Substitutions in an antibody Fv modelled against sigma-70 region 4

The starting design is an antibody Fv that sits across a largely helical target, region 4 of sigma-70 from Sphingopyxis, using both variable domains. All structures and outcomes here are model predictions, untested by experiment.

Target sequence: MRRRDLSKVSDEDAERRMRIALSKMSARQGDILFAIRFDKTPFDELAARHGITVEEVTEDFARALGIWSRCLHARLPWLVWPWL

Starting design: VH: QVQLVESGAEVKKPGSSVKVSCKASGGSFSSLNLSWVRQAPGRGLEWMGRFSASRGYTNYAQNFPGRVTITADKSTSTVYMELRSLTSDDTAVYYCARFDYSFLLQVWGQGTMVTVSS VL: AIRMTQSPSTLSASVGDRVTITCRASQTILMLLAWYQQKPGKAPKLLIYDASYLASGVPSRFSGSGSGTEFTLTISSLQPDDFATYYCQQVISVGDITFGQGTRLEIK

The two are predicted to dock like this:
């Protein structure tokens, strides 16, 4: 399956896809994703914040990354498939 | 498409500062997420820090404590990296590189050679 | 900071050889690893991202594998154009990235 060339993605399209990705995540997954990727929050701090294990933080981060990547690279039918 | 064009080569004396510019074109400034990476001759790549327009702040690598300042001018879509207190160990090519929306450094400037000699 | 260690530092090989370059992270980076190719006097070029996906325009003889702390870059049949230095890079956070020290691939 061909992946999108992200160097040609408009800011409006990228923002739309990011909002769709967030809607497919739990609030906890979204917090973990952004805290790690943008703020470099330690995994053990996130575990304490959410009352979970570091292993659960890692799992949530991995799932959130997968959702993010799929939404950014998906062609339009795949992007909105569950919502049609 | 985003393009990055850096300022020209510089020759500097020890103890002085250098300010390298990186002009971004073909994208929105508000989405700009740009890193500085240097490479001494025959050496590897060394991340120096980054600027995020959307978050309005910078992050710096720990191996340049207090020596690096990254700034931006929105009106010209230009990001600057200033390295202070230069020594001969700072002789290197200085690259700017942009993160795409998947957080990959896919677009690189051409590099700016900075030579520090006494 | 997450330390990235490549091996070998220098690799000599012949056209047609299968070569493998290894990258080890000091802690898990999941699959958040990129490989770059750099030729003398040029900026690095993204080769592989997310450990195993080829960047646009990269020949299929290049492949990547691994997750967690151990990663490999493989060239299945070395070509003259592949003479370059290769870098791995972790990007678990965009505010704290690190590169491996590089592997210089020399053609015998």

Numbering is sequential along each chain. Heavy- and light-chain residues carry the prefixes H: and L:, and target residues have none. CDR-H3 reaches Leu6, Asp11, Arg37, Phe38, Trp68 and Leu72, while CDR-H2 meets Phe38 and Asp39. CDR-L1 rests on Phe61 and Leu65, CDR-L3 hydrogen-bonds to Ile36 and Arg37, and the CDR-L2 region lies against Arg3. Each variant is made from, and compared with, the best design so far, called the incumbent.

The first variant has valine in place of L:Leu32, which packs on Phe61 and Leu65; asparagine in place of L:Asp50, which grazes Arg3 and Ser69; and phenylalanine in place of L:Tyr53, which lies against Arg3. The combination is predicted to impair binding. No reliable pose emerges, so shortened hydrophobic reach and lost charge near Arg3 are only possible causes.

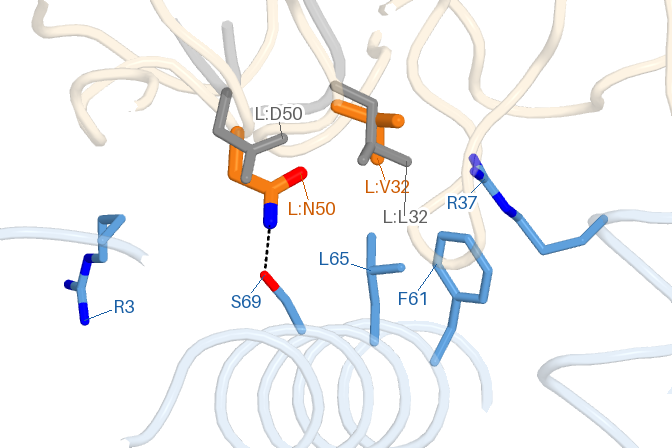
Valine at L:32 and asparagine at L:50 near Arg3, Phe61 and Leu65, with old side chains gray, new ones orange and target residues blue. The close-ups each come from a single predicted structure, whose polar contacts are dashed; the description keeps to bonds found in a majority of the models.

Glutamine alone in place of L:Leu32, the partner of Phe61 and Leu65, is predicted to be neutral. It keeps Leu65 and hydrogen-bonds to Arg37, but gives up Phe61, while L:Met31 loses Leu65. The polar gain may offset the lost packing. The starting design remains the incumbent.

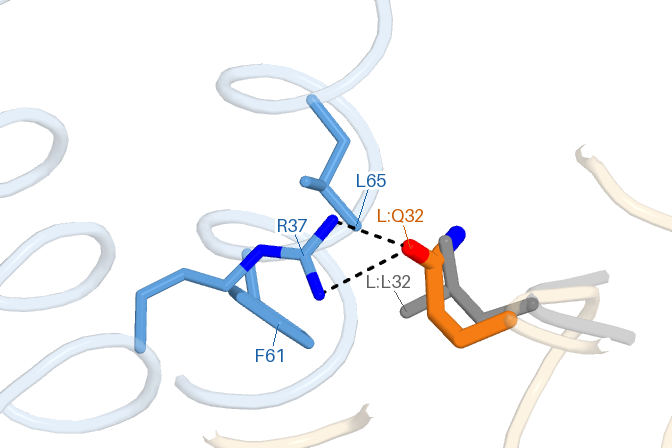
Glutamine at L:32 with Arg37, Phe61 and Leu65.

Valine in place of L:Leu32 is next paired with glutamate in place of L:Ser93, which hydrogen-bonds to the backbone of Ile36 and Arg37 and touches Lys40. The predicted effect is strongly deleterious, and the complex cannot be modelled with confidence. Glutamate might suit the nearby positive charges, but it cannot donate serine's hydrogen bonds; the valine could equally be responsible.

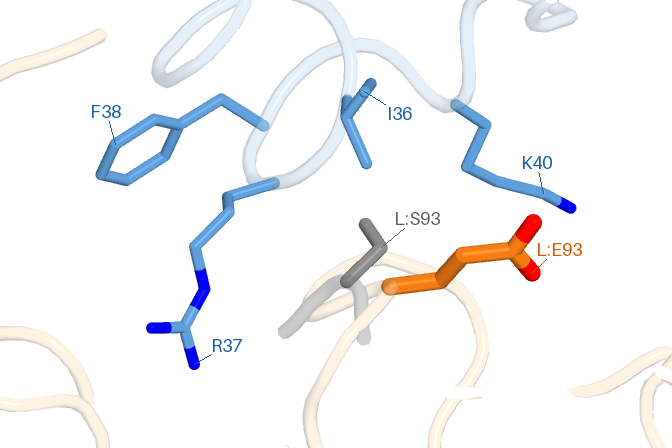
Glutamate at L:93 with Ile36, Arg37, Phe38 and Lys40.

Phenylalanine in place of L:Tyr49, a framework residue lying against Arg3, leaves predicted binding essentially unchanged. The ring still meets Arg3, suggesting that the hydroxyl contributes little. The incumbent stays.

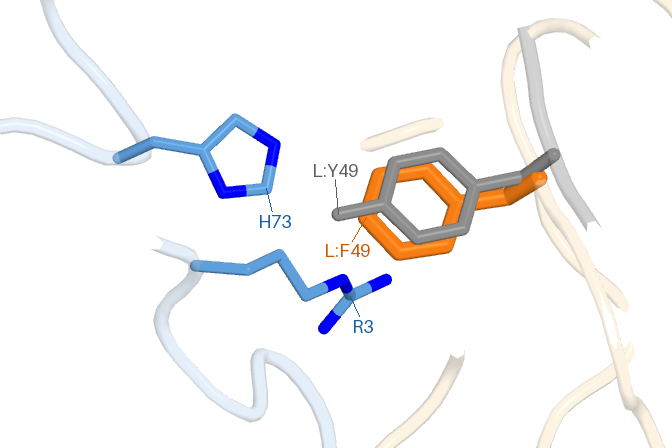
Phenylalanine at L:49 with Arg3 and His73.

Another variant combines aspartate in place of H:Ser31, which hydrogen-bonds to Asp11, with valine in place of L:Leu30 and phenylalanine in place of L:Leu32, both of which touch Phe61. It is predicted to impair binding severely and yields no dependable pose. Repulsion from Asp11 and a poorer fit around Phe61 are both plausible, but cannot be separated.

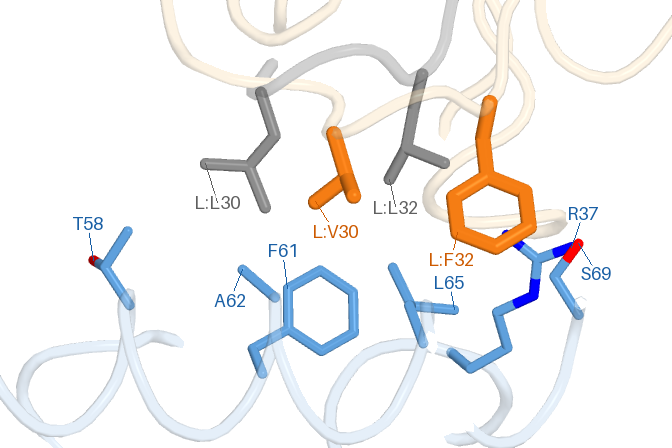
Phenylalanine at L:32 and valine at L:30 with Arg37, Phe61 and Leu65.

Lysine in place of L:Leu30, against Phe61, comes together with leucine in place of L:Tyr53, against Arg3. The pair is predicted to be strongly deleterious. No credible arrangement is found; a charge on the hydrophobic patch is a reasonable suspect, though this variant does not isolate it.

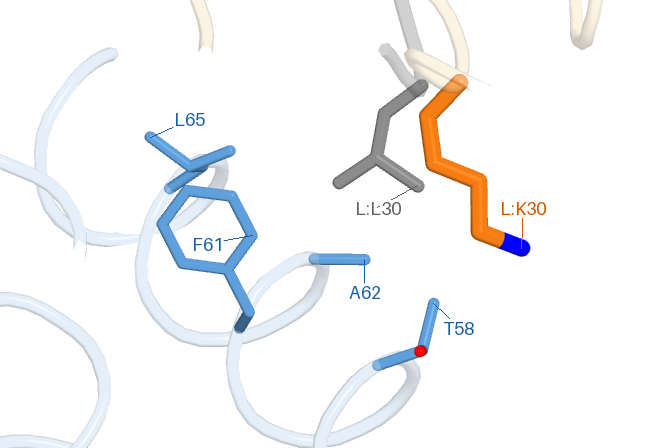
Lysine at L:30 near Phe61 and Leu65, with the variant superposed on the incumbent's pose.

With only valine in place of L:Tyr53, the neighbour of Arg3, the prediction is neutral. Valine maintains that contact, so an aromatic ring appears unnecessary here. The tyrosine is retained.

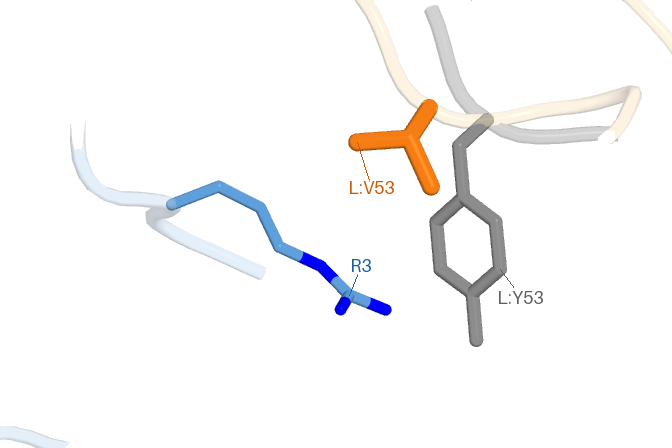
Valine at L:53 with Arg3.

Aspartate in place of L:Tyr53, beside Arg3, is then combined with leucine in place of L:Ser93, the hydrogen-bond partner of Ile36 and Arg37. Binding is predicted to be greatly impaired, and the pose is unresolved. Leucine cannot donate a side-chain hydrogen bond, which may matter, but the aspartate is not cleared.

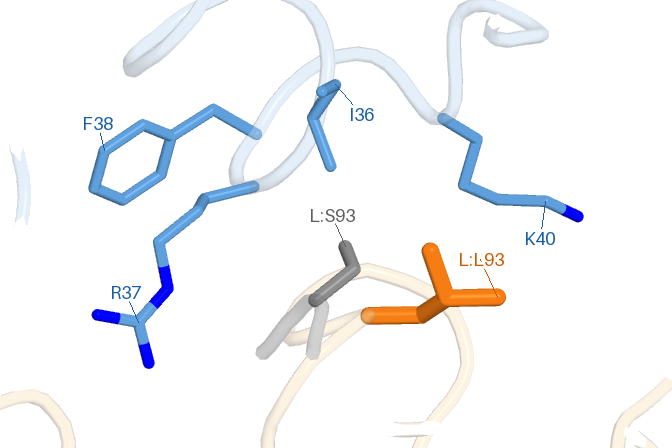
Leucine at L:93 with Ile36, Arg37, Phe38 and Lys40.

The next variant has phenylalanine in place of H:Asn33, which has no stable target contact; leucine in place of H:Phe103, which packs on Arg37, Phe38 and Trp68; and histidine in place of L:Ser93, bonded to the backbone of Ile36 and Arg37. It is predicted to be beneficial and becomes the incumbent. H:Phe33 now meets Phe38, and H:Leu103 keeps Arg37 and Phe38 while releasing Trp68. L:His93 hydrogen-bonds to the Ile36 backbone and packs on Ile36 and Lys40, and L:Ile92 also reaches Ile36. H:Arg55 and H:Tyr57 lose their polar links to Asp39 and Phe38. Better packing around Ile36 and Phe38 may outweigh those losses, although no single substitution can be credited.

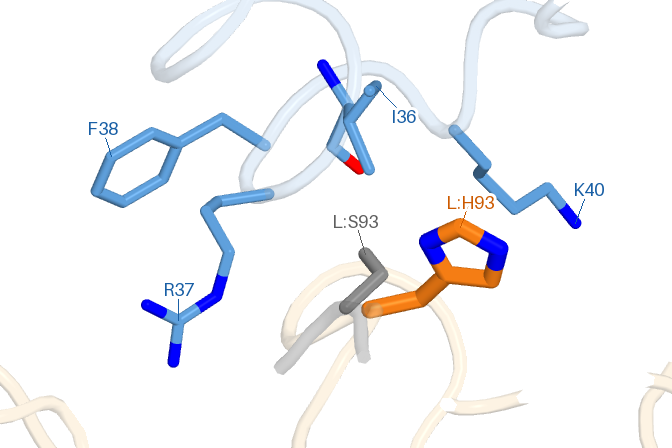
Histidine at L:93 with Ile36, Arg37, Phe38 and Lys40.

Methionine in place of H:Ser31, which touches and hydrogen-bonds to Asp11, is predicted to be neutral. The bond disappears, but methionine lies against Asp11 and Glu15, and H:Tyr101 gains contact with Asp11, perhaps in compensation. The serine stays.

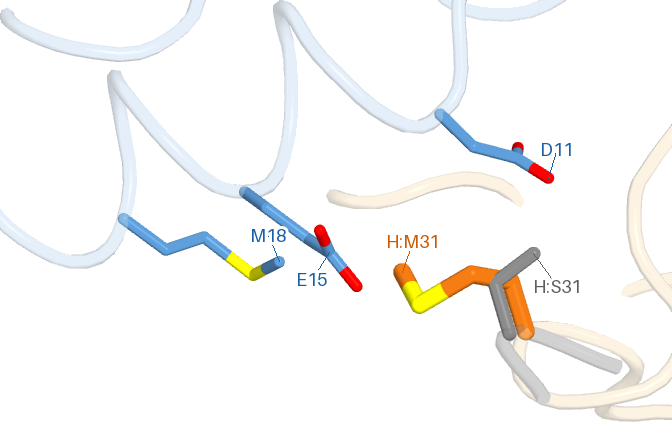
Methionine at H:31 with Asp11, Glu15 and Met18.

Lysine in place of L:Leu30, on Phe61, is now examined alone. It is predicted to be strongly deleterious, with no trustworthy pose. This substitution is therefore sufficient to disrupt the modelled complex, probably because covering a hydrophobic patch with a charged group carries a high desolvation cost.

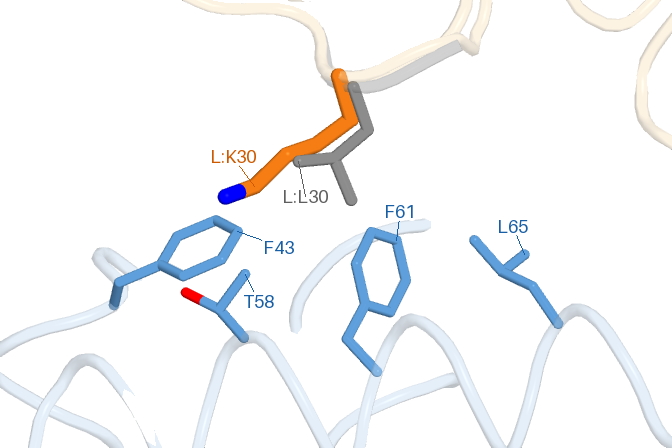
Lysine at L:30 near Phe43, Phe61 and Leu65, with the variant superposed on the incumbent's pose.

A further variant has asparagine in place of H:Arg98, which in the incumbent forms a salt bridge with Asp11; leucine in place of H:Tyr101, which packs on Ala14, Met18 and Leu72 and bonds to Trp68 through its backbone; and tryptophan in place of L:Tyr53, which touches and hydrogen-bonds to Arg3. Together they are predicted to impair binding severely. The model settles on no clear pose, leaving the lost charge, reduced packing and added bulk confounded.

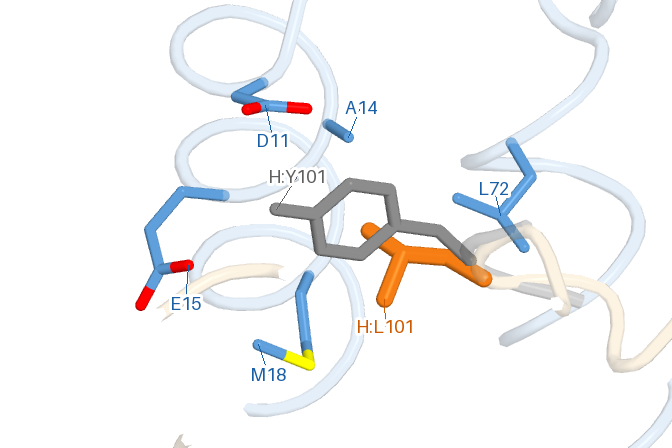
Leucine at H:101 with Asp11, Ala14, Met18 and Leu72.

Serine alone in place of H:Arg98, the salt-bridge partner of Asp11, is predicted to be highly deleterious. Serine makes no lasting contact and the pose shifts: H:Ser28 and H:Ser31 lose their hold on Asp11, while L:Leu30 picks up Ala62. The arginine thus appears to anchor a polar network around Asp11, which could also account for the preceding result.

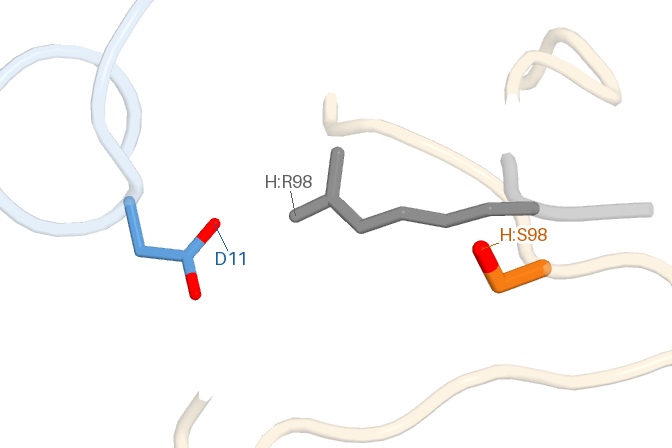
Serine at H:98 with Asp11.

Leucine in place of L:Ile92, which packs on Ile36 and Phe61 and bonds to Arg37 through its backbone, is predicted to make no appreciable difference. The isomer preserves these contacts. L:Gly95 gains a backbone bond to Arg37 and H:Ser28 loses a bond to Asp11, changes that may cancel. The incumbent is kept.

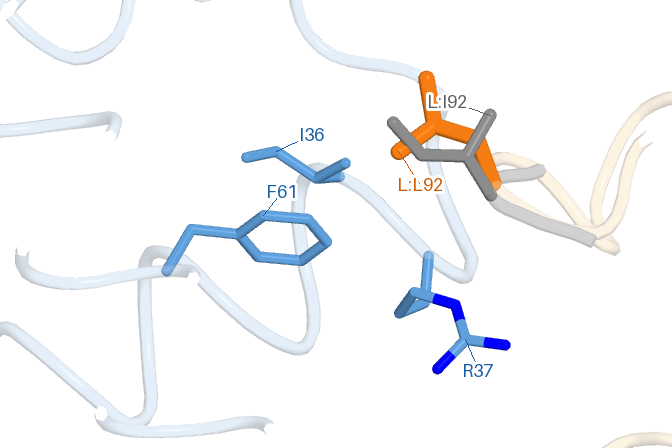
Leucine at L:92 with Ile36, Arg37 and Phe61.

Aspartate in place of L:Tyr49, which rests against Arg3, is predicted to improve binding and is carried forward. It keeps that contact and adds a salt bridge. L:Tyr53 and L:Leu54 also engage Met1, and H:Gln106 reaches Asp5, although L:Ile92 loses Ile36. Since phenylalanine here changed little, the negative charge probably helps secure the target's arginine-rich N-terminus.

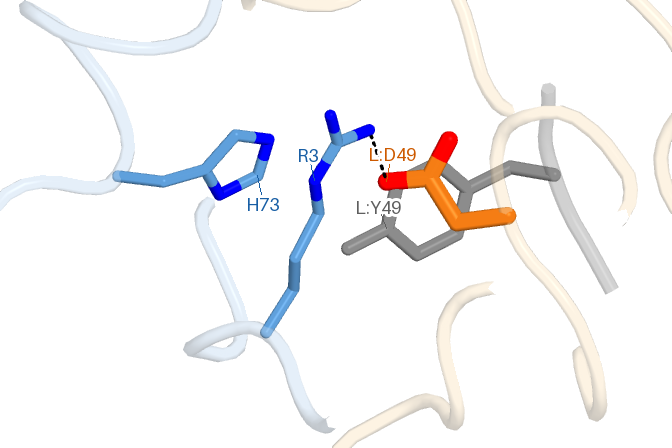
Aspartate at L:49 with Arg3 and His73.

On this incumbent, aspartate in place of H:Ser52, which has no persistent target contact, accompanies leucine in place of L:Ile92, which touches Phe61 and bonds to Arg37 through its backbone. The pair is predicted to be beneficial and is adopted. L:Leu92 keeps both interactions and restores packing on Ile36, whereas H:Asp52 makes no stable contact. Because the leucine was neutral on the earlier background, the contacts do not establish which substitution helps.

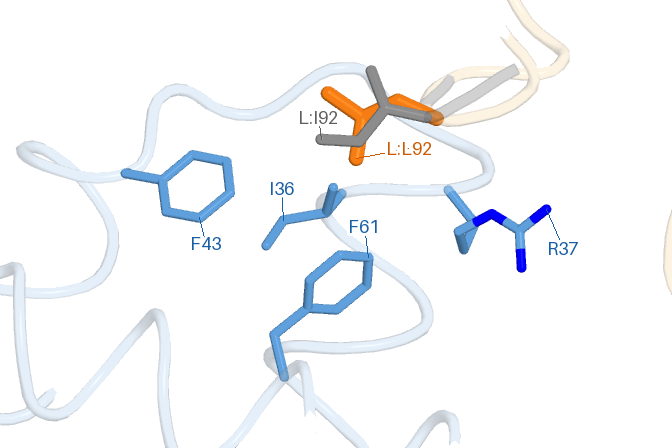
Leucine at L:92 with Ile36, Arg37, Phe43 and Phe61.

This variant is the best overall, differing from the start by H:Phe33, H:Asp52, H:Leu103, L:Asp49, L:Leu92 and L:His93. Its predicted binding is much improved, though the modelled interface is only moderately certain.

Final design: VH: QVQLVESGAEVKKPGSSVKVSCKASGGSFSSLFLSWVRQAPGRGLEWMGRFDASRGYTNYAQNFPGRVTITADKSTSTVYMELRSLTSDDTAVYYCARFDYSLLLQVWGQGTMVTVSS VL: AIRMTQSPSTLSASVGDRVTITCRASQTILMLLAWYQQKPGKAPKLLIDDASYLASGVPSRFSGSGSGTEFTLTISSLQPDDFATYYCQQVLHVGDITFGQGTRLEIK

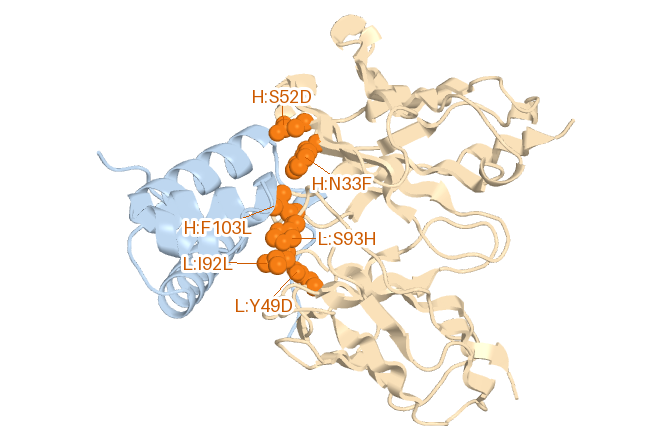
The final complex, with the target pale blue, the binder pale orange and side chains that differ from the start as orange spheres.

The predictions favor a binder that matches charge at two sites and covers the hydrophobic surfaces. Asp11 calls for arginine at H:98, supported by hydrogen bonds from H:Ser28, H:Ser31 and H:Tyr101, whose ring also covers Ala14, Met18 and Leu72. Arg3 suits acidic partners: aspartate at L:49, joined in the final model by L:Asp50. Phe61 and Leu65 suit aliphatic side chains in CDR-L1, especially leucine at L:30. Along the stretch from Ile36 to Lys40, the favored arrangement combines CDR-L3 backbone bonds to Arg37, a hydrogen-bond donor at L:93, L:Asp96 against Lys40, and hydrophobic residues at L:92, H:33 and H:103.

There is some latitude at H:31, L:32 and L:53, where methionine, glutamine and valine respectively are tolerated. The clearest things to avoid are lysine at L:30 and removal of the arginine at H:98. Valine or phenylalanine at L:32 and glutamate or leucine at L:93 also warrant caution, although they appear only alongside other substitutions.